Designing a minibinder against the phosphatase PhoE

The starting design is a helical minibinder of 92 residues, modelled against the broad specificity phosphatase PhoE from Umboniibacter.

Target sequence: MPKLYIVRHGHPESGWSQDPDPGLSEVGQAQAAEAAKVLANYAYQQVVSSPMARAIQTARVSASELDIQTEQAIREIPSYWVPSSQRQSWLDNTLRSTWDSVEPEIKVWRESLTNWATSLEKDTLAFSHFVVINALIATATGAENVVNALPDHCAIAEFEIIDGQLHFLSIDKELDSSVMV

Starting binder sequence: MSREEIDRRIDRVFERIIEKYRERNPNPEYAEYLRRRFRELNPELRGVRSRRAARRHFLLFVVMEFDRDDLREMRPDFAELRDLLEERLEAQ

Backbone model:
Amino acid sequence: MPKLYIVRHGHPESGWSQDPDPGLSEVGQAQAAEAAKVLANYAYQQVVSSPMARAIQTARVSASELDIQTEQAIREIPSYWVPSSQRQSWLDNTLRSTWDSVEPEIKVWRESLTNWATSLEKDTLAFSHFVVINALIATATGAENVVNALPDHCAIAEFEIIDGQLHFLSIDKELDSSVMV
Amino acid sequence: MSREEIDRRIDRVFERIIEKYRERNPNPEYAEYLRRRFRELNPELRGVRSRRAARRHFLLFVVMEFDRDDLREMRPDFAELRDLLEERLEAQ
């Protein structure tokens, strides 16, 4: 029964619309270093990362002594068909929607992600993204909404695979929405 | 209070949040990015028709840009922003 630990990358050095592939900010690097201390209590057999710079840099800081493999299946939610001037508004709308209502490109992306996760044979530490974690939670729980959890930067989401099915176990830290209420 | 006065107060709270954020992260390009995002937020909120929708819209903006430490440190500022956004909804 493989375990899957997915870490949301640390704080990026620039906003999404300013740089299509930003690395980590100084705050993000500190978050990744703190995550390294937490991850020292975890057991896994391999480390993979989204190909995005912010995920790779998180992995290099948090799992610095390990061989890190790039995994396309856990890449950021795709937006290549969306005009660049509309991508932020498009993302905001997508986060507020349901999996049934997203574009076919996102459904294909999510299917690829799900196939990767349910095919794991090793305990895996993965560095990835907010929407990837939410897509896997939705798969594991049957949730209709795109957003079901609010993983903080460098939060660790835990899953396990039982008989080819994904089970969501926990997230170690989430944004506290009560601040906004 | 008029919608214009509420909008000016919202702008002041956003600037205060950005200034506190700059003390932790001095990257001026990111601060300018946040200013642009906040300016975009105001027009989108003008179209929402319920308190629940306004809170959800704002929350989703926040989860992409800030972390727990930011929210904890700036708790009074985000609370003031929430109250102003609710007041803005009622003023339409």

The binder's third helix lays L59, L60, V63 and M64 against a largely nonpolar target surface that includes L95, F130, V147 and L150. Its second helix runs past the target loop around H11 to Q18 and on to Q88 and D92. Its fourth meets target D152 and the tail from K173 to V181.

All structures and binding changes here come from computer prediction, not from the lab. Every swap is in the binder, and each trial is compared with the baseline, the best design so far.

Trial 1. Is predicted binding up, down or flat after R36Y? Result: Flat. The arginine in helix 2 hydrogen-bonds to target S17, whereas tyrosine only grazes target S85. That bond appears dispensable, but the ring offers no advantage, so the baseline stays.

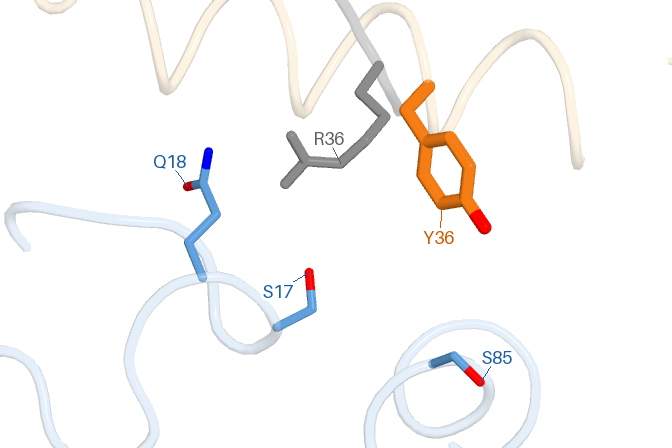
R36Y beside target S17, Q18 and S85, with the old side chain gray, the new one orange and target residues blue. Only one of the repeated predictions is pictured each time, with dashes for its possible hydrogen bonds; the text follows the consensus of the predictions, so the two can differ.

Trial 2. Does F61R/F78V leave the binder's predicted binding better or worse? Result: Worse. F61, in helix 3, has no consistent target contact, while F78, in helix 4, rests on target M180. The variant cannot be placed confidently on the target. Shrinking F78 may cost nonpolar contact, and a charge at 61 may unsettle the binder's fold, but the two cannot be separated.

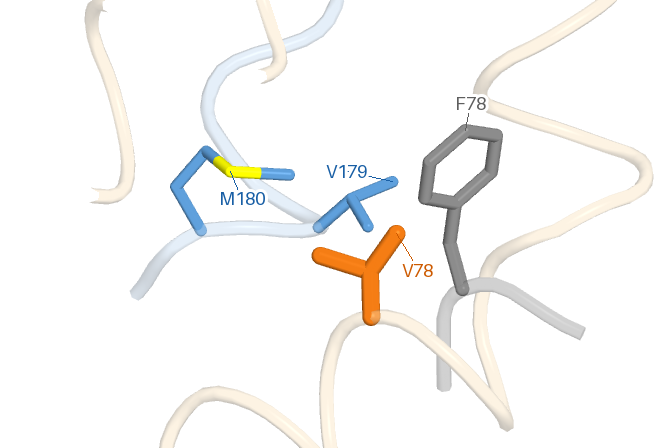
F78V with target V179 and M180.

Trial 3. Going by the prediction, should R36G/R68P be avoided? Result: Yes, binding drops. R36 bonds to target S17, and R68, in helix 4, lies along target D152 and K173 to L175, with a backbone hydrogen bond to D152. No reliable pose emerges. Glycine and proline both tend to destabilize helices, and proline lacks a backbone NH, so either could be responsible.

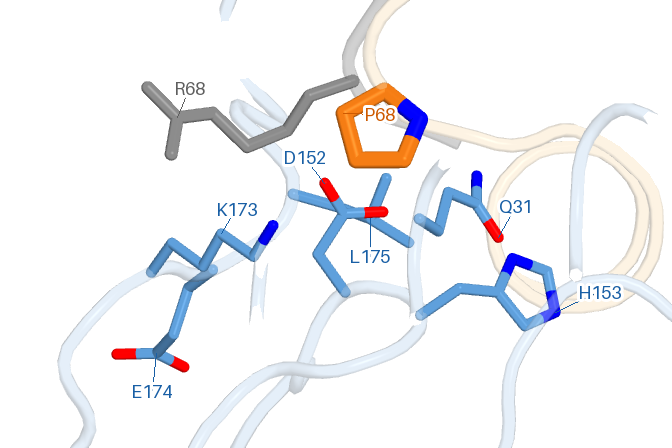
R68P overlaid on the earlier design's pose, near target D152 and K173 to L175.

Trial 4. Would D67E make the binder better in the model? Result: Probably not; it looks worse. D67, in the loop before helix 4, hydrogen-bonds to target Q31 and sits against the like-charged D152. With glutamate the pose becomes uncertain. Since the charge is unchanged, the extra length is the likely problem.

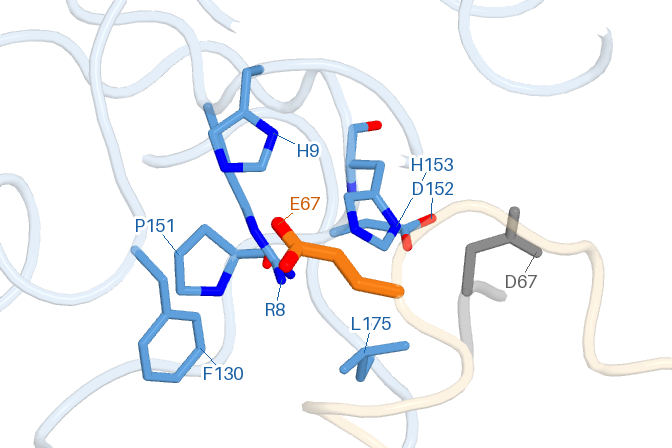
D67E overlaid on the earlier design's pose, near target R8, D152 and H153.

Trial 5. If we introduce Y30H/L71Q, should we expect the binder to improve? Result: No, expect a decline. Y30, in helix 2, covers target H11, S14 and G15, and L71, in helix 4, touches target L175. The variant has no dependable placement. Both swaps make a packing side chain more polar, and either might weaken its contact.

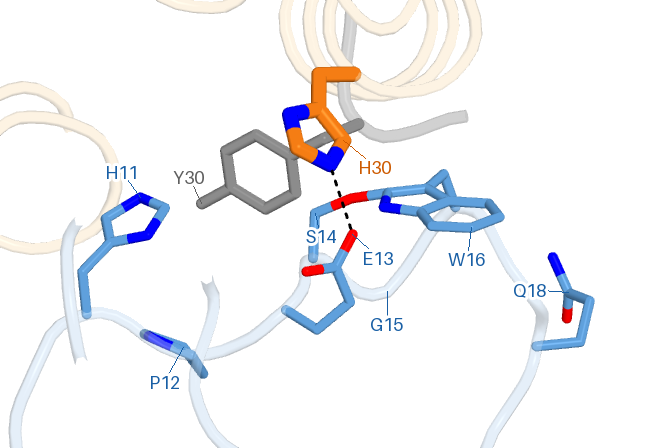
Y30H beside the target loop from H11 to Q18.

Trial 6. How does R68D/F78I affect the predicted favourability of binding? Result: It goes down. Aspartate would put a negative charge near target D152 and E174, and isoleucine would remove the ring that meets target M180. Both are plausible costs, though the pose is too uncertain to confirm either.

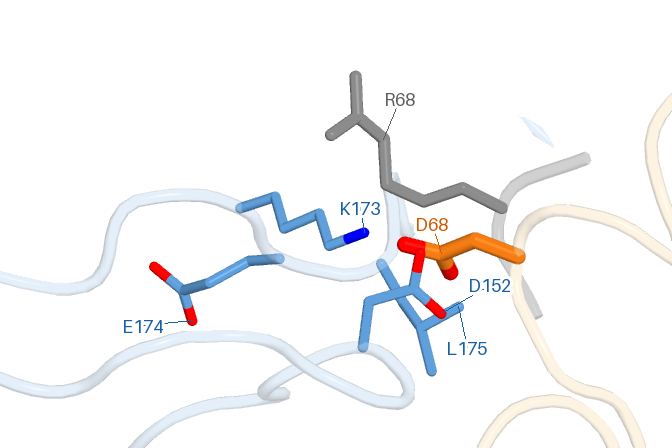
R68D overlaid on the earlier design's pose, near target D152, K173, E174 and L175.

Trial 7. Which way does computed binding move after Y30W/V63A/F66Q/R68N? Result: Down. In the baseline, V63 in helix 3 nestles against target F130, L150 and L175, and the loop residue F66 brushes L175. Positions 30 and 68 also face the target. With all of these changed and no trustworthy pose, no single swap can be blamed.

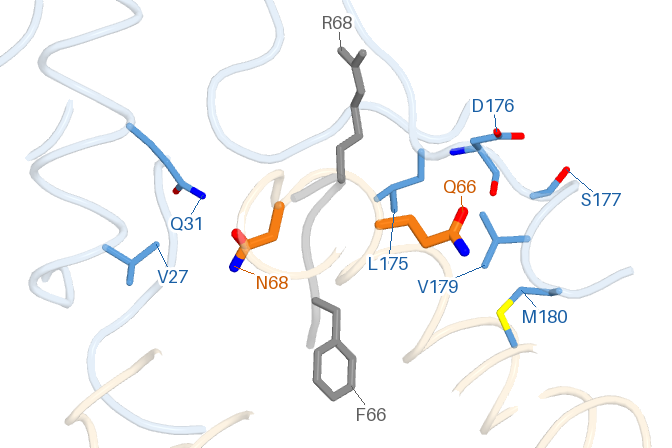
R68N and F66Q overlaid on the earlier design's pose, near target Q31, L175 and M180.

Trial 8. Is the binder predicted to bind better or worse with R37Q? Result: Worse. R37, in helix 2, leans on target Q88 and forms a salt bridge with D92. Neutral glutamine cannot supply that charge pairing, and the pose loses its certainty. This lone swap suggests that the salt bridge helps anchor the helix.

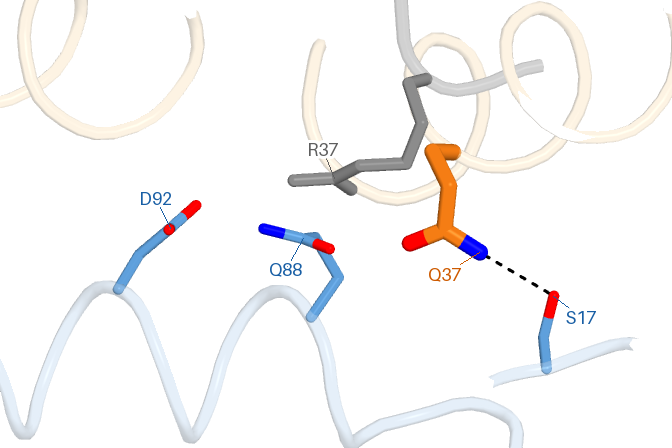
R37Q with target S17, Q88 and D92.

Trial 9. Does the model advise against H57R? Result: No, it boosts predicted binding. H57, in helix 3, lies against target R96 and hydrogen-bonds to it. Arginine keeps the packing but gives up the bond and brings like charges together, while binder F78 loses contact with target M180. These contacts do not explain the gain. H57R joins the baseline.

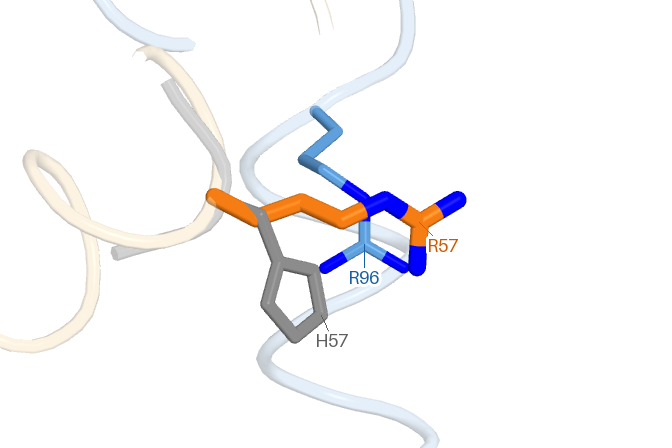
H57R beside target R96.

Trial 10. Would R68S make for a better binder? Result: Probably, yes, and by a large predicted margin. Serine keeps the backbone hydrogen bond to target D152 and replaces arginine's packing there with another hydrogen bond. A small hydroxyl side chain suits a carboxylate close to the backbone, which may explain the gain. R68S is carried forward.

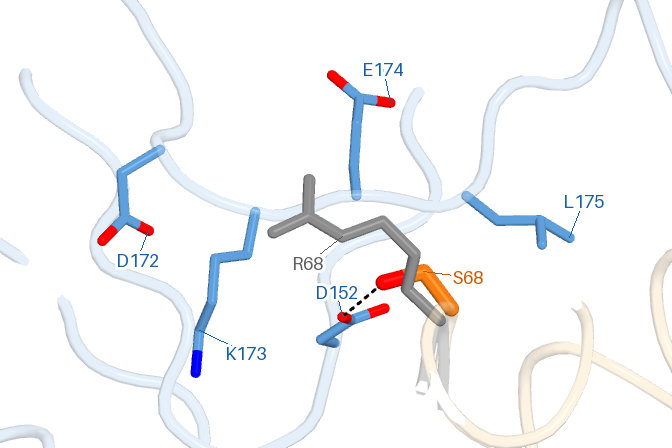
R68S with target D152 and D172 to L175.

Trial 11. With Y30H alone, should we expect improvement? Result: No, expect a decline. Histidine still touches target H11 and now hydrogen-bonds to S14, but it no longer packs against S14 and G15. Nearby, binder Y33 loses its contacts with target Q18 and Q88. In this setting the smaller ring seems to support helix 2 less well, despite new contacts elsewhere.

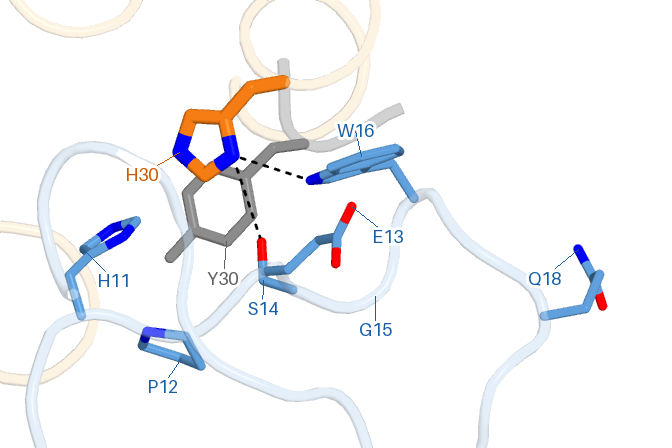
Y30H with target H11, S14, G15 and Q18.

Trial 12. What does N25H do to the computed favourability of binding? Result: It is essentially unaffected. The loop asparagine only skims target H11 and V27, whereas the histidine ring settles against both. Added contact at this edge evidently counts for little, and the swap is not kept.

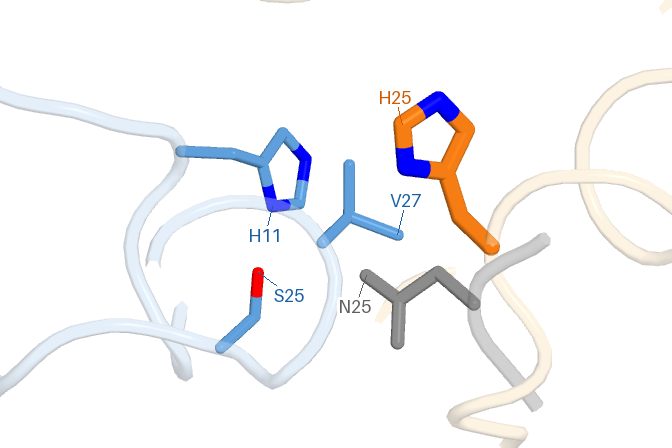
N25H with target H11, S25 and V27.

Trial 13. Up, down or flat: what is predicted for binding after R24V? Result: Down. Both side chains make only glancing contact with target V27, so the contacts leave the decline unexplained. Valine's weaker preference for helices could matter here in helix 1.

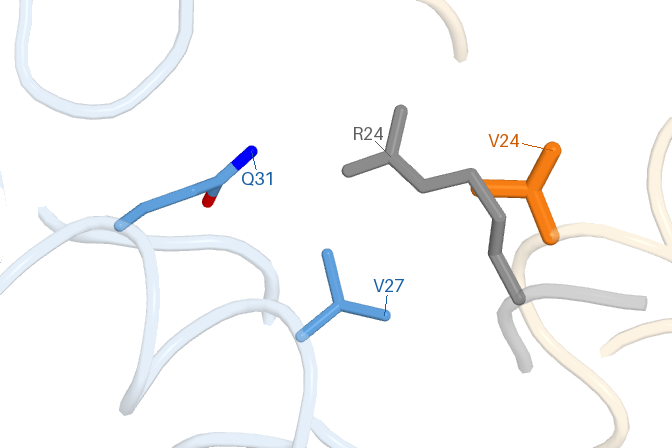
R24V near target V27 and Q31.

Trial 14. Does S68P/L71F leave modelled binding better or worse? Result: Far worse. S68 hydrogen-bonds to target D152, and L71 now rests on target L175 and M180. The variant has no convincing pose. Proline has neither a hydroxyl nor a backbone NH to offer D152, and phenylalanine may crowd the tail, but their shares of the loss are unknown.

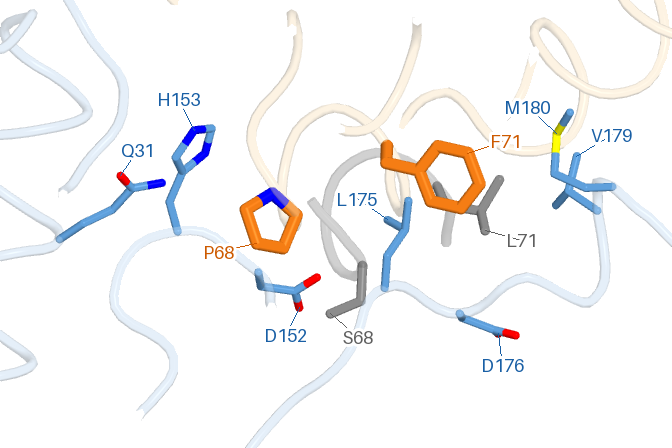
S68P and L71F near target D152, L175 and M180.

Trial 15. Should E65Y be avoided, according to the prediction? Result: Yes, binding drops. E65, in helix 3, just reaches target H11. Tyrosine also brushes target Q88 and H153 without gripping either. Binder M64 loses its contact with target F130, and Y33 its contact with Q18, so the ring may be displacing better-placed neighbours.

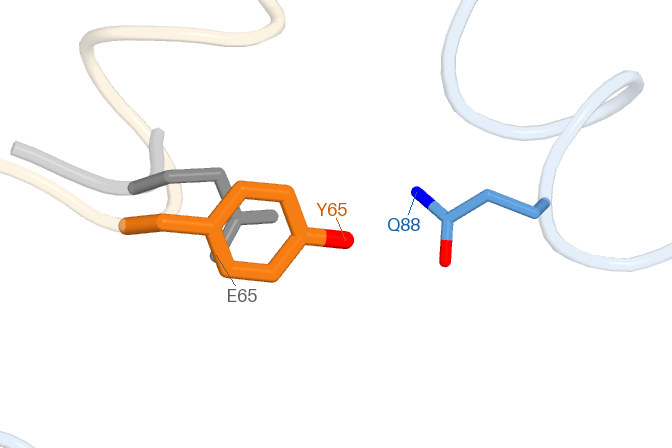
E65Y near target Q88.

Trial 16. Would E29R/Y30H/V63A/M64F improve the binder? Result: Probably, yes; predicted binding rises. M64, in helix 3, touches target L95 and F130. Phenylalanine keeps these and the backbone bond to R8, and also reaches W16 and L91, as befits a large ring in a nonpolar pocket. A63 retains only target L150, perhaps making room for that ring. In helix 2, R29 preserves the backbone bond to target Q18, and H30 packs only against S14. F64 is a tempting explanation, especially as Y30H alone fares worse, but nothing isolates it. The whole set enters the baseline.

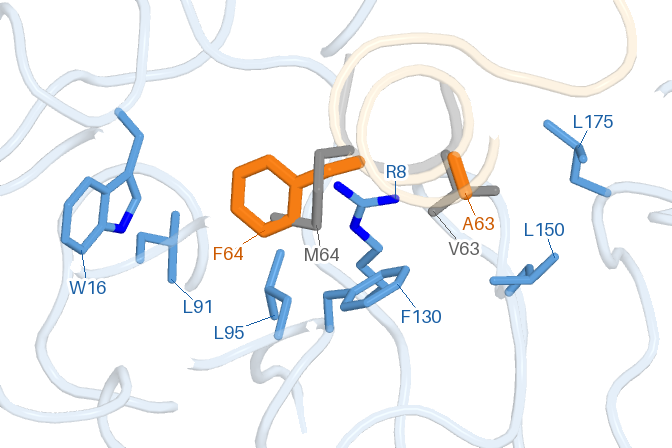
M64F and V63A among target W16, L91, L95, F130 and L150.

Trial 17. If we introduce R37W/E40G/R56A/S68M, is improvement expected? Result: No, expect a large decline. W37 lies against target Q88 and D92 but forms no salt bridge. G40 gives up a faint contact with Q88, and A56, in helix 3, loses arginine's hydrogen bond to the backbone of target V147. M68 gains packing on target D152, L175 and V179 and keeps the backbone bond to D152, but loses serine's other bonds to D152 and E174. Together, the added bulk seems a poor trade for these polar links.

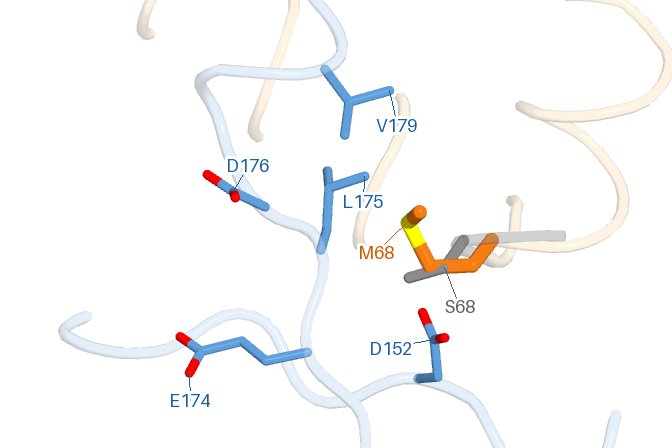
S68M with target D152, E174, L175 and V179.

Trial 18. How is the predicted favourability of binding affected by S50D/R52A? Result: It goes up. Neither the loop position 50 nor position 52 in helix 3 contacts the target consistently, before or after. Elsewhere, binder H30 gains a hydrogen bond to target E13, and R36 and R37 gain bonds to Q88, while Y33 loses one and helix 4 sheds some packing. The effect is presumably indirect, perhaps through the binder's shape or charge. Both swaps are kept.

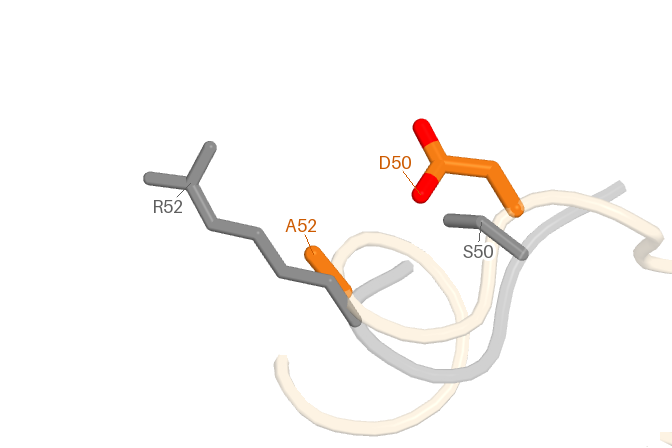
S50D and R52A, with no target residue close enough to be drawn.

The best design overall carries E29R/Y30H/S50D/R52A/H57R/V63A/M64F/R68S. It is predicted to bind far better than the start, with a confidently modelled interface.

Final binder sequence: MSREEIDRRIDRVFERIIEKYRERNPNPRHAEYLRRRFRELNPELRGVRDRAAARRRFLLFVAFEFDSDDLREMRPDFAELRDLLEERLEAQ

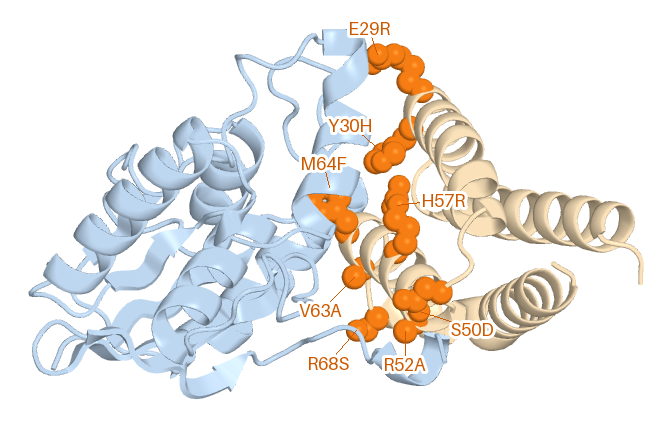
The final complex, with the target pale blue, the binder pale orange and side chains that differ from the start as orange spheres.

What does this target want from a binder? The predictions favor a nonpolar core on helix 3: leucines at 59 and 60 and, as part of a combined change, a small A63 beside an aromatic F64 that reaches target W16, L91, L95 and F130. Binder F58, V62, L71 and F78 cover the target's tail around L175, V179 and M180.

Around that core, they favor closely matched polar groups. The clearest is serine at 68, bonded to target D152 and the backbone of E174. Position 67 prefers aspartate to glutamate beside target Q31 and H153. Arginines suit 37 and 57, and both pair with target D92 in the final model.

The predictions argue against removing the charge at 37, lengthening 67, or placing valine at 24 or tyrosine at 65. Proline or methionine at 68 and smaller residues at 78 also look risky, though they appear only alongside other swaps. Histidine at 30 is favored only in combination, so judge each swap in the design that will carry it.